Client: The target is a DUF1798 family protein from Bacillaceae.

Target sequence: MEKHKLKELTEQLYKYNNEAHETFLNHRETGEKGDFFLEVKPFADQIKIICDEWEPLAVKWALQEKPKNLHPMQICNTAENIQMVSIRAFFPESSLKRFISHIQSIDFILRRMLEELDRE

Starting minibinder sequence: MSLFELLFHPELDDAFEAYAAGDEGVSPELSEAYFARQRKILKLFHESETEEEFKAAFEAYNAQ

Predicted structure:
């Protein structure tokens, strides 16, 4: 069943969201932006690869299983938001409040999905 | 135009944040503009291999 693959991808995105959070805090502390080629691009591209596989599986799952309070729109928004925060994380000029709000919103959706995917 | 200015649109970012917080002053059109810009930035970013390619692509898009 595709549910095992969806869980693995969701766990990967959960870990990457935490990495983006740490990356932002480190760059905010130093005041230095990330290098586009060596840092920003590799990180953001890896997340895009995962999102391209994750989103269709997650949307299909949400439409079929209809988990409580998890809608396809939220899943699509999460895929876009995690890809954007993966880039914004390397720029200390990013608003702390706005960045953390996006990190928290992504975290909430991914944790909710993992909770639902762990149910039998 | 700096990479930061390409990636961030402070006016749209502020408007979206107010919308997400339930502020009645933000329109659905402004929210759509925020996501449309985000999608365009992501597309151009992933199609580019260097910072200069990304900047050129985004500037060409804005000139249309």
């Amino acid at each position: 069943m595709e549910k095992h693959k969806l869980k693995e991808l969701t766990e990967q995105l959960y870990k990457y969201n935490n990495e983006a959070h740490e990356t932002f805090l480190n760059h905010r502390e130093t005041g230095e932006k990330g290098d586009f080629f060596l840092e920003v691009k590799p990180f953001a591209d890896q997340i895009k690869i995962i999102c391209d596989e994750w989103e269709p599986l997650a949307v299909k799952w949400a439409l079929q299983e209809k988990p409580k309070n998890l809608h396809p729109m939220q899943i699509c928004n999460t895929a876009e938001n995690i890809q954007m925060v993966s880039i914004r994380a390397f720029f200390p000029e990013s608003s702390l409040k706005r960045f953390i709000s996006h990190i928290q919103s992504i975290d909430f959706i991914l944790r909710r999905m993992l909770e639902e995917l762990d149910r039998e | 135009m700096s990479l930061f200015e390409l990636l961030f649109h402070p006016e749209l970012d502020d408007a979206f944040e107010a919308y997400a917080a339930g502020d009645e002053g933000v329109s659905p059109e402004l929210s759509e503009a925020y996501f449309a810009r985000q999608r365009k930035i992501l597309k151009l970013f992933h199609e580019s291999e260097t910072e200069e390619e990304f900047k050129a692509a985004f500037e060409a898009y804005n000139a249309q």

Consultant: Every structure and binding outcome here is computed rather than measured.

Client: What comes of changing the binder's Phe8 to Glu?

Consultant: This loop residue rests against the target's Arg88 and Phe91. The variant is more likely to bind, by the model, and becomes the baseline. Glu8 forms salt bridges with target Arg88 and Arg98, so an acid probably suits this positive patch better than a ring does.

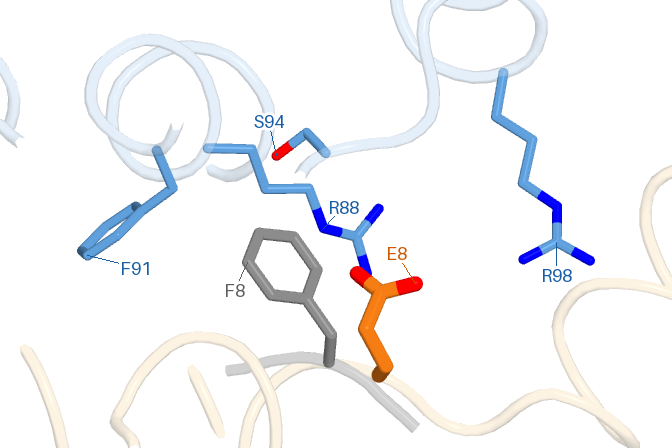
Phe8 to Glu, with the old side chain gray, the new one orange, and target Arg88, Phe91 and Arg98 blue. In every panel, a dashed line is a polar contact in that particular model; the description keeps to bonds found in a majority of the models.

Client: And His46 to Arg, in the binder's third helix?

Consultant: His46 hydrogen bonds to target Asp45 and touches Lys48. Predicted binding is about the same, so histidine stays. Arginine bonds to target Gln83 instead, perhaps an even trade, although its charge sits near the similarly charged Lys48.

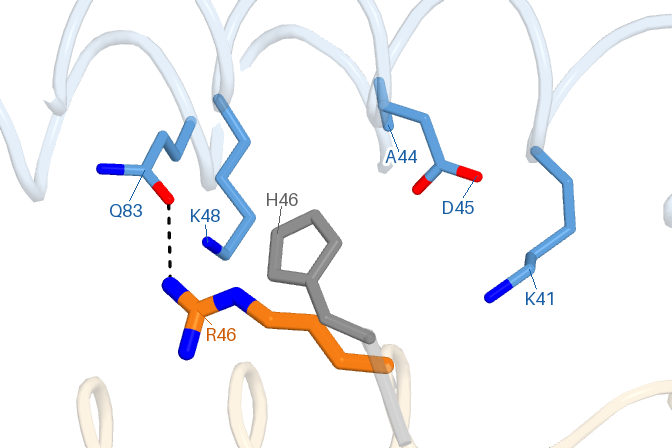
His46 to Arg, with target Asp45, Lys48 and Gln83.

Client: What about Asp13 to Glu, in the second helix?

Consultant: Asp13 lies against target Arg98. The model finds binding about as likely as before, and the baseline stands. The longer acid adds a salt bridge to target Arg88 and a hydrogen bond to His102, without evident benefit.

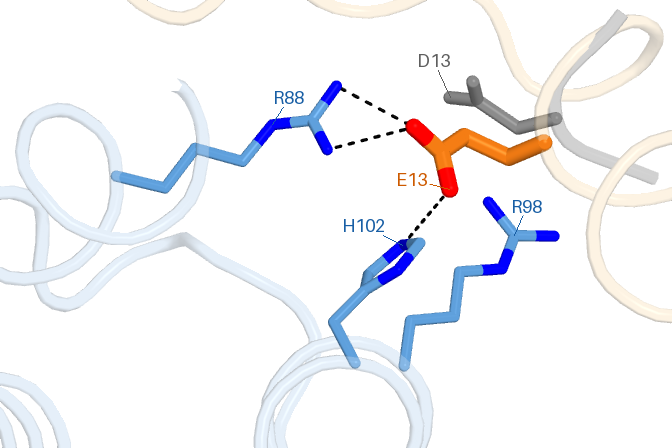
Asp13 to Glu, with target Arg88, Arg98 and His102.

Client: How does Phe45 to Asp fare?

Consultant: From the third helix, Phe45 nestles among target Phe36, Val40, Lys41, Ala44 and Ile87. This variant is far less likely to bind, by the model, and is dropped. No reliable bound arrangement emerges, probably because a small charged group cannot fill that largely hydrophobic pocket and is costly to bury.

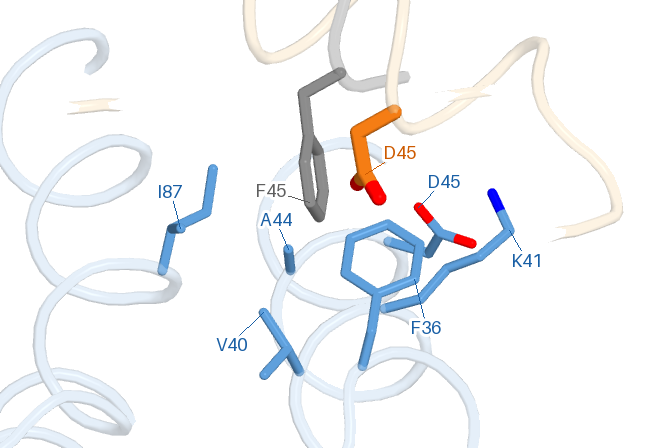
Phe45 to Asp, with target Phe36, Val40, Lys41, Ala44 and Ile87.

Client: What about Gln38 to Trp, on the same helix?

Consultant: Gln38 touches target Glu80 and Met84 and hydrogen bonds to Asn81. The predicted chance of binding hardly moves, so glutamine remains. Tryptophan meets target Met84 and Arg88, but the hydrogen bond goes and binder Ile41 loses Met84, so gains and losses may cancel.

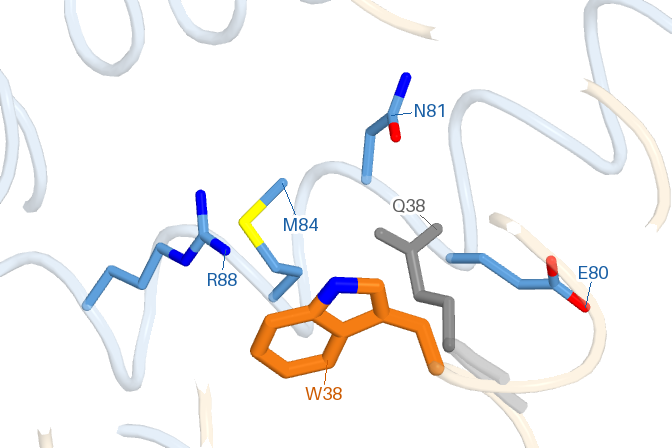
Gln38 to Trp, with target Glu80, Asn81, Met84 and Arg88.

Client: And Gln38 to Leu?

Consultant: Replacing that same glutamine again leaves modelled binding level and the baseline unchanged. Leucine keeps the contacts with target Glu80 and Met84 without bonding to Asn81, which suggests that bond is dispensable.

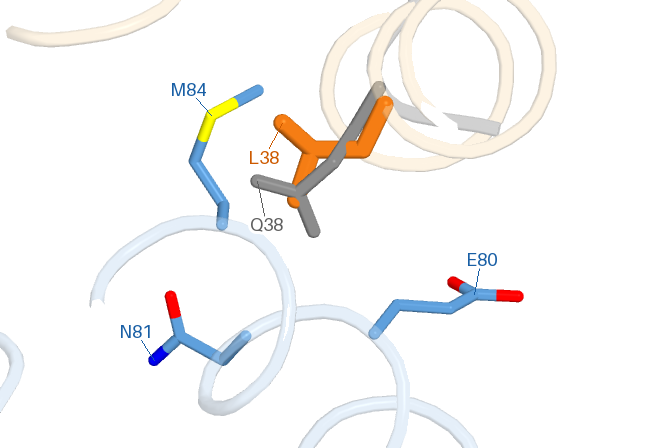
Gln38 to Leu, with target Glu80, Asn81 and Met84.

Client: What does Ser48 to Gln do?

Consultant: Ser48, in the loop after the third helix, has a backbone hydrogen bond with target Lys41. The model makes binding less likely, so serine stays. The bond survives with glutamine, leaving the decline unexplained by contacts.

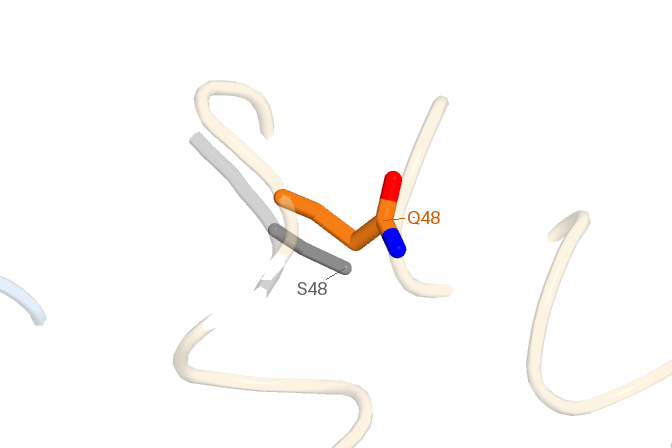
Ser48 to Gln, with no target residue close enough to draw.

Client: How about Phe35 to Tyr?

Consultant: This third-helix ring leans on target Asn77. The variant is about as likely to bind, by the model, and is not kept. Tyrosine holds that contact and adds a hydrogen bond to target Asn81, which may merely replace one to water.

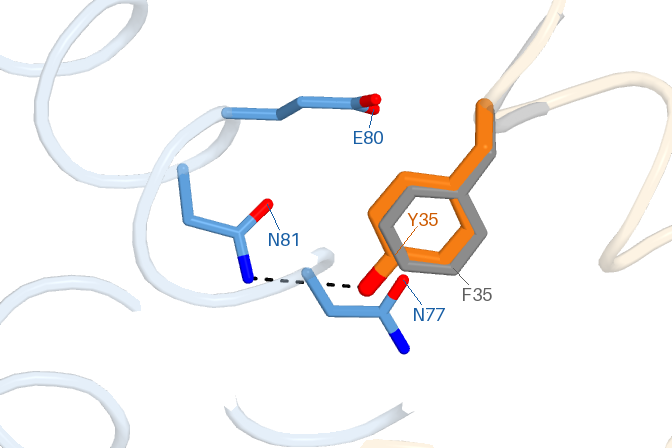
Phe35 to Tyr, with target Asn77, Glu80 and Asn81.

Client: And Phe4 to Pro, in the first helix?

Consultant: Phe4 touches target Phe91, Glu93 and Ser94. Predicted binding is essentially unchanged, and the baseline holds. Proline still reaches Phe91 and Glu93, so the large ring seems unnecessary.

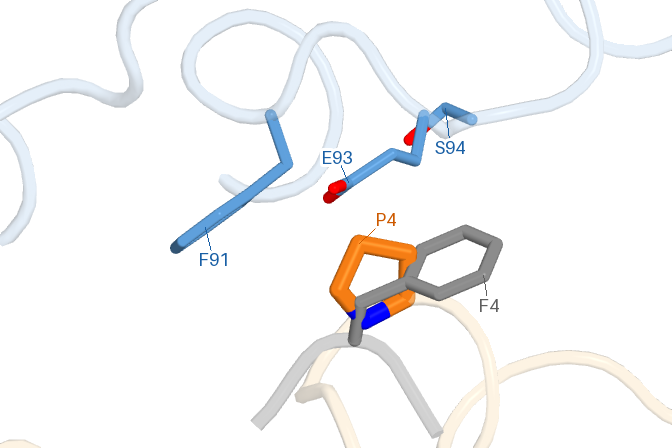
Phe4 to Pro, with target Phe91, Glu93 and Ser94.

Client: What happens with Phe58 to Val?

Consultant: Phe58, in the fourth helix, has no lasting contact with the target. By the model, binding becomes more likely, and Val58 joins the baseline. Valine makes no lasting contact either. Elsewhere, target Arg88 loses both a backbone hydrogen bond with binder Leu7 and a repulsive neighbor in binder Arg37, so any explanation is indirect and uncertain.

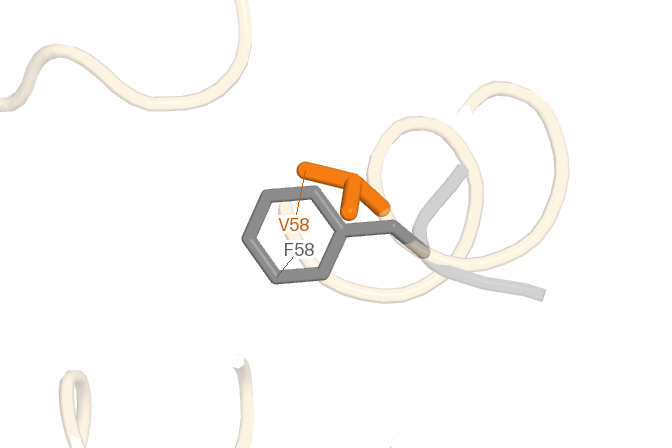
Phe58 to Val, with no target residue close enough to draw.

Client: And Glu51 to Phe, also in the fourth helix?

Consultant: Glu51 makes a salt bridge with target Lys33 and rests on Phe36. The variant is less likely to bind in the model and is set aside. The ring touches target Phe36 and Phe91, but binder Phe4 and Leu7 lose Phe91. The salt bridge also goes, plausibly the main cost.

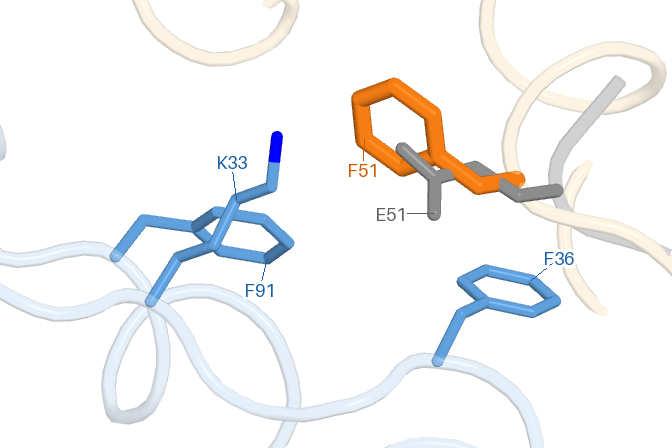
Glu51 to Phe, with target Lys33, Phe36 and Phe91.

Client: What about Phe35 to Ile?

Consultant: This removes the ring lying on target Asn77. The predicted likelihood of binding falls, so phenylalanine stays. Isoleucine only grazes target Asn77 and Glu80. Since tyrosine is tolerated, the position appears to need an aromatic ring's reach.

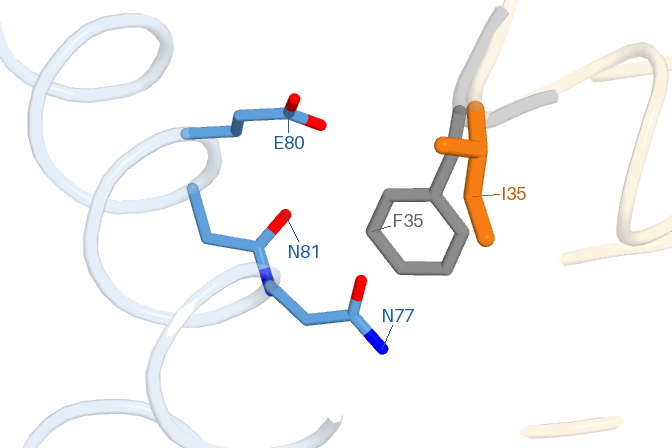
Phe35 to Ile, with target Asn77, Glu80 and Asn81.

Client: How does Glu51 to Gln compare with the baseline?

Consultant: The acid paired with target Lys33 becomes a neutral amide of similar size. The model rates binding less likely, and Glu51 is retained. Glutamine still touches target Phe36 but forms no salt bridge. Both replacements here thus point to the charge as what matters.

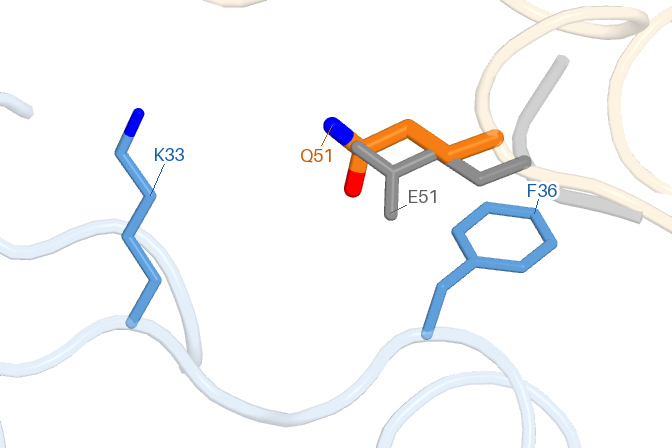
Glu51 to Gln, with target Lys33 and Phe36.

Client: And Tyr34 to Arg?

Consultant: Tyr34, in the third helix, hydrogen bonds to target His102. Binding is predicted to be less likely, so tyrosine remains. Arginine bonds to both target Asn81 and His102, but sits near Arg88, where repulsion probably outweighs the extra bond.

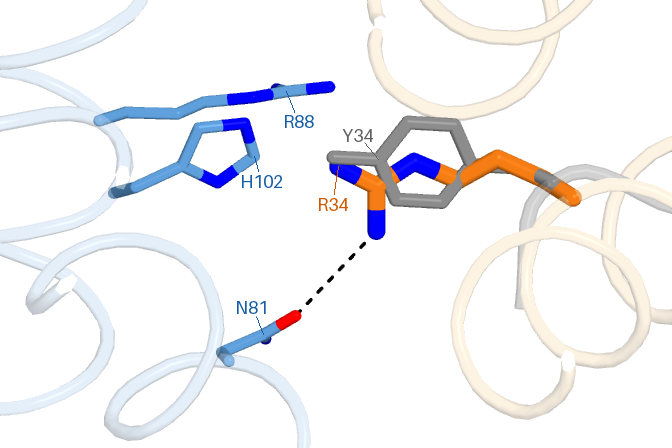
Tyr34 to Arg, with target Asn81, Arg88 and His102.

Client: What comes of Phe4 to Gly?

Consultant: This removes the side chain touching target Phe91, Glu93 and Ser94. The variant is more likely to bind, by the model, and is carried forward. Glycine only brushes the target, but binder Ser2 and Glu5 now engage target Glu93, and Leu7 regains its backbone bond with target Arg88, though binder Glu17 loses its bridge to Arg98. Glycine may let this end settle in a way rigid proline cannot.

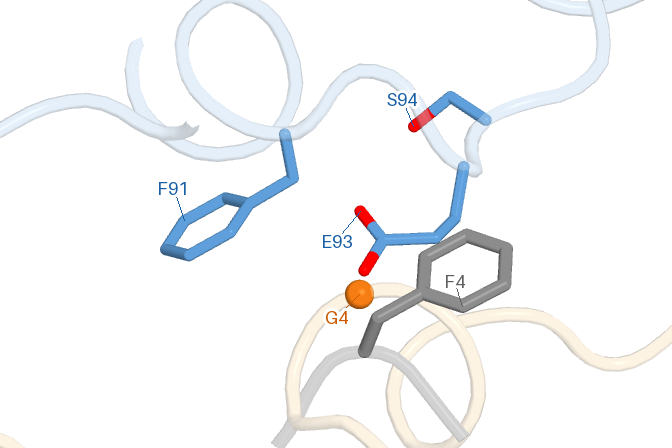
Phe4 to Gly, with target Phe91, Glu93 and Ser94.

Client: What about Gln38 to Val?

Consultant: Glutamine still contacts target Glu80, Asn81 and Met84. The modelled chance of binding rises, making this the baseline. Valine keeps Glu80 and Met84, while binder Leu7 gains target Met84 and binder Phe16 gains Asn81 and Ser105. Since leucine and tryptophan bring no gain, compactness may count for more than hydrophobicity alone.

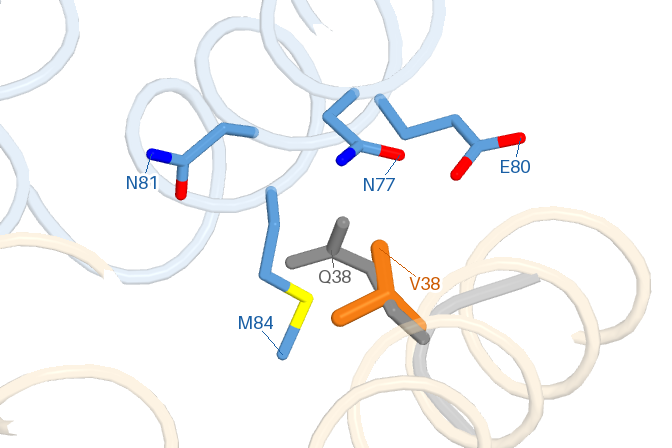
Gln38 to Val, with target Glu80, Asn81 and Met84.

Client: And Ser31 to Ile?

Consultant: Ser31 sits in the third helix without persistent target contact. The model finds this variant more likely to bind, and it is kept. Isoleucine has no stable contact either, but binder Tyr34 gains a hydrogen bond to target Asn81 and binder Phe35 reaches Glu80, while some other contacts lapse. A small shift of the helix might be responsible.

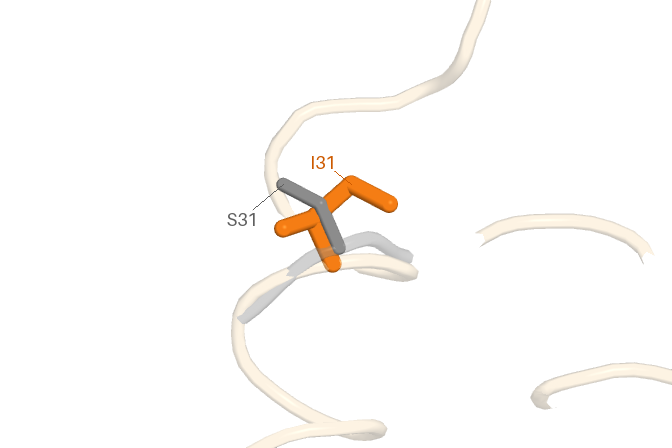
Ser31 to Ile, with no target residue close enough to draw.

Client: How does Phe16 to Trp fare?

Consultant: From the second helix, Phe16 touches target Asn81, His102 and Ser105. Binding is more likely, by the model, so Trp16 enters the baseline. It spans target Asn77, Asn81 and His102. The broader ring may cover this polar surface better, despite a few contacts lost elsewhere.

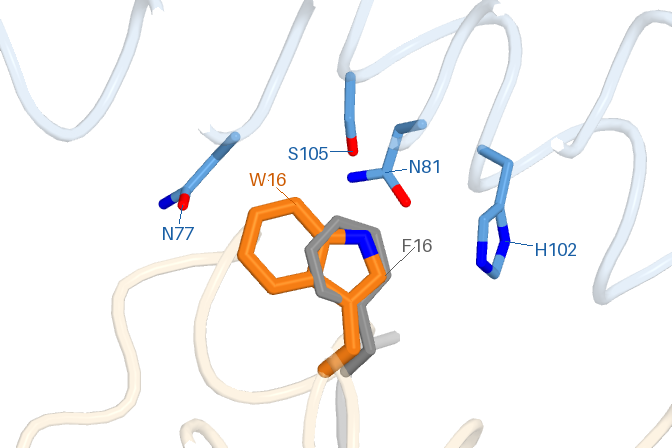
Phe16 to Trp, with target Asn77, Asn81, His102 and Ser105.

Client: And His46 to Glu?

Consultant: His46 still bonds to target Asp45 and lies against Lys48. The predicted likelihood of binding stays much the same, so histidine remains. Glutamate only skims target Lys41 and Lys48, suggesting this position contributes little.

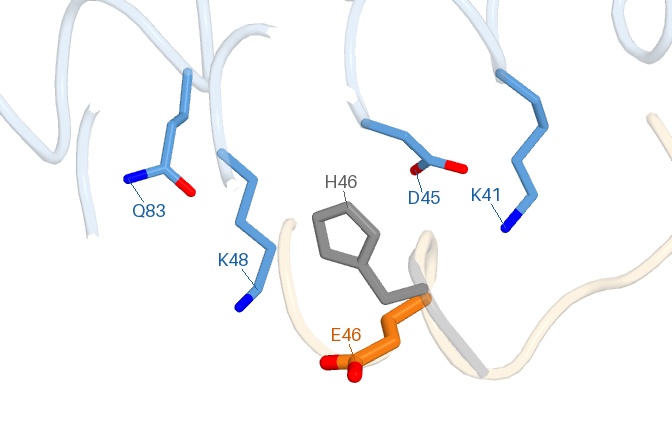
His46 to Glu, with target Lys41, Asp45 and Lys48.

Client: Which design is best overall?

Consultant: The one combining Phe4 to Gly, Phe8 to Glu, Phe16 to Trp, Ser31 to Ile, Gln38 to Val and Phe58 to Val. By the model, it is far more likely to bind than the start, and its interface is confidently predicted.

Final sequence: MSLGELLEHPELDDAWEAYAAGDEGVSPELIEAYFARVRKILKLFHESETEEEFKAAVEAYNAQ

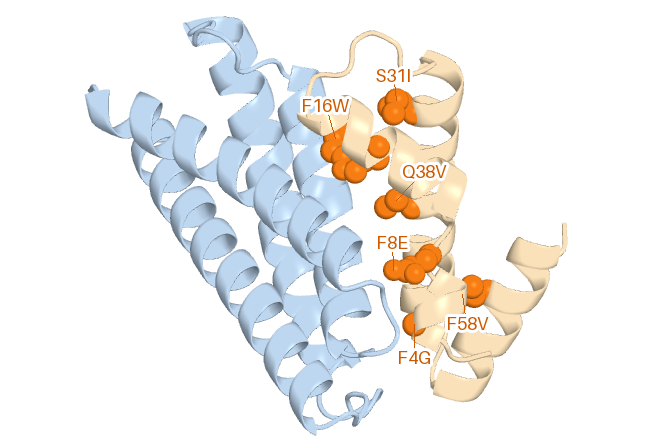
The final complex, with the target pale blue, the binder pale orange and the replaced side chains as orange spheres.

Client: So what does this target want from a binder?

Consultant: The predictions favor a hydrophobic ring at binder position 45, filling the pocket around target Phe36, Val40 and Ile87. They favor acids facing the target's positive residues: Glu8, Asp13 and Asp14 by target Arg88 and Arg98, and Glu51 by target Lys33. Across target Asn77, Asn81 and His102 they prefer aromatics at binder positions 16, 34 and 35, with a compact valine at 38 against target Met84. Glycine at 4, isoleucine at 31 and valine at 58 seem to help indirectly, while 46 tolerates either charge.

Above all, the predictions argue against putting an acid in the pocket at 45. They also disfavor removing the charge at 51, placing arginine at 34 beside target Arg88, giving up the ring at 35, and exchanging the loop serine at 48 for glutamine.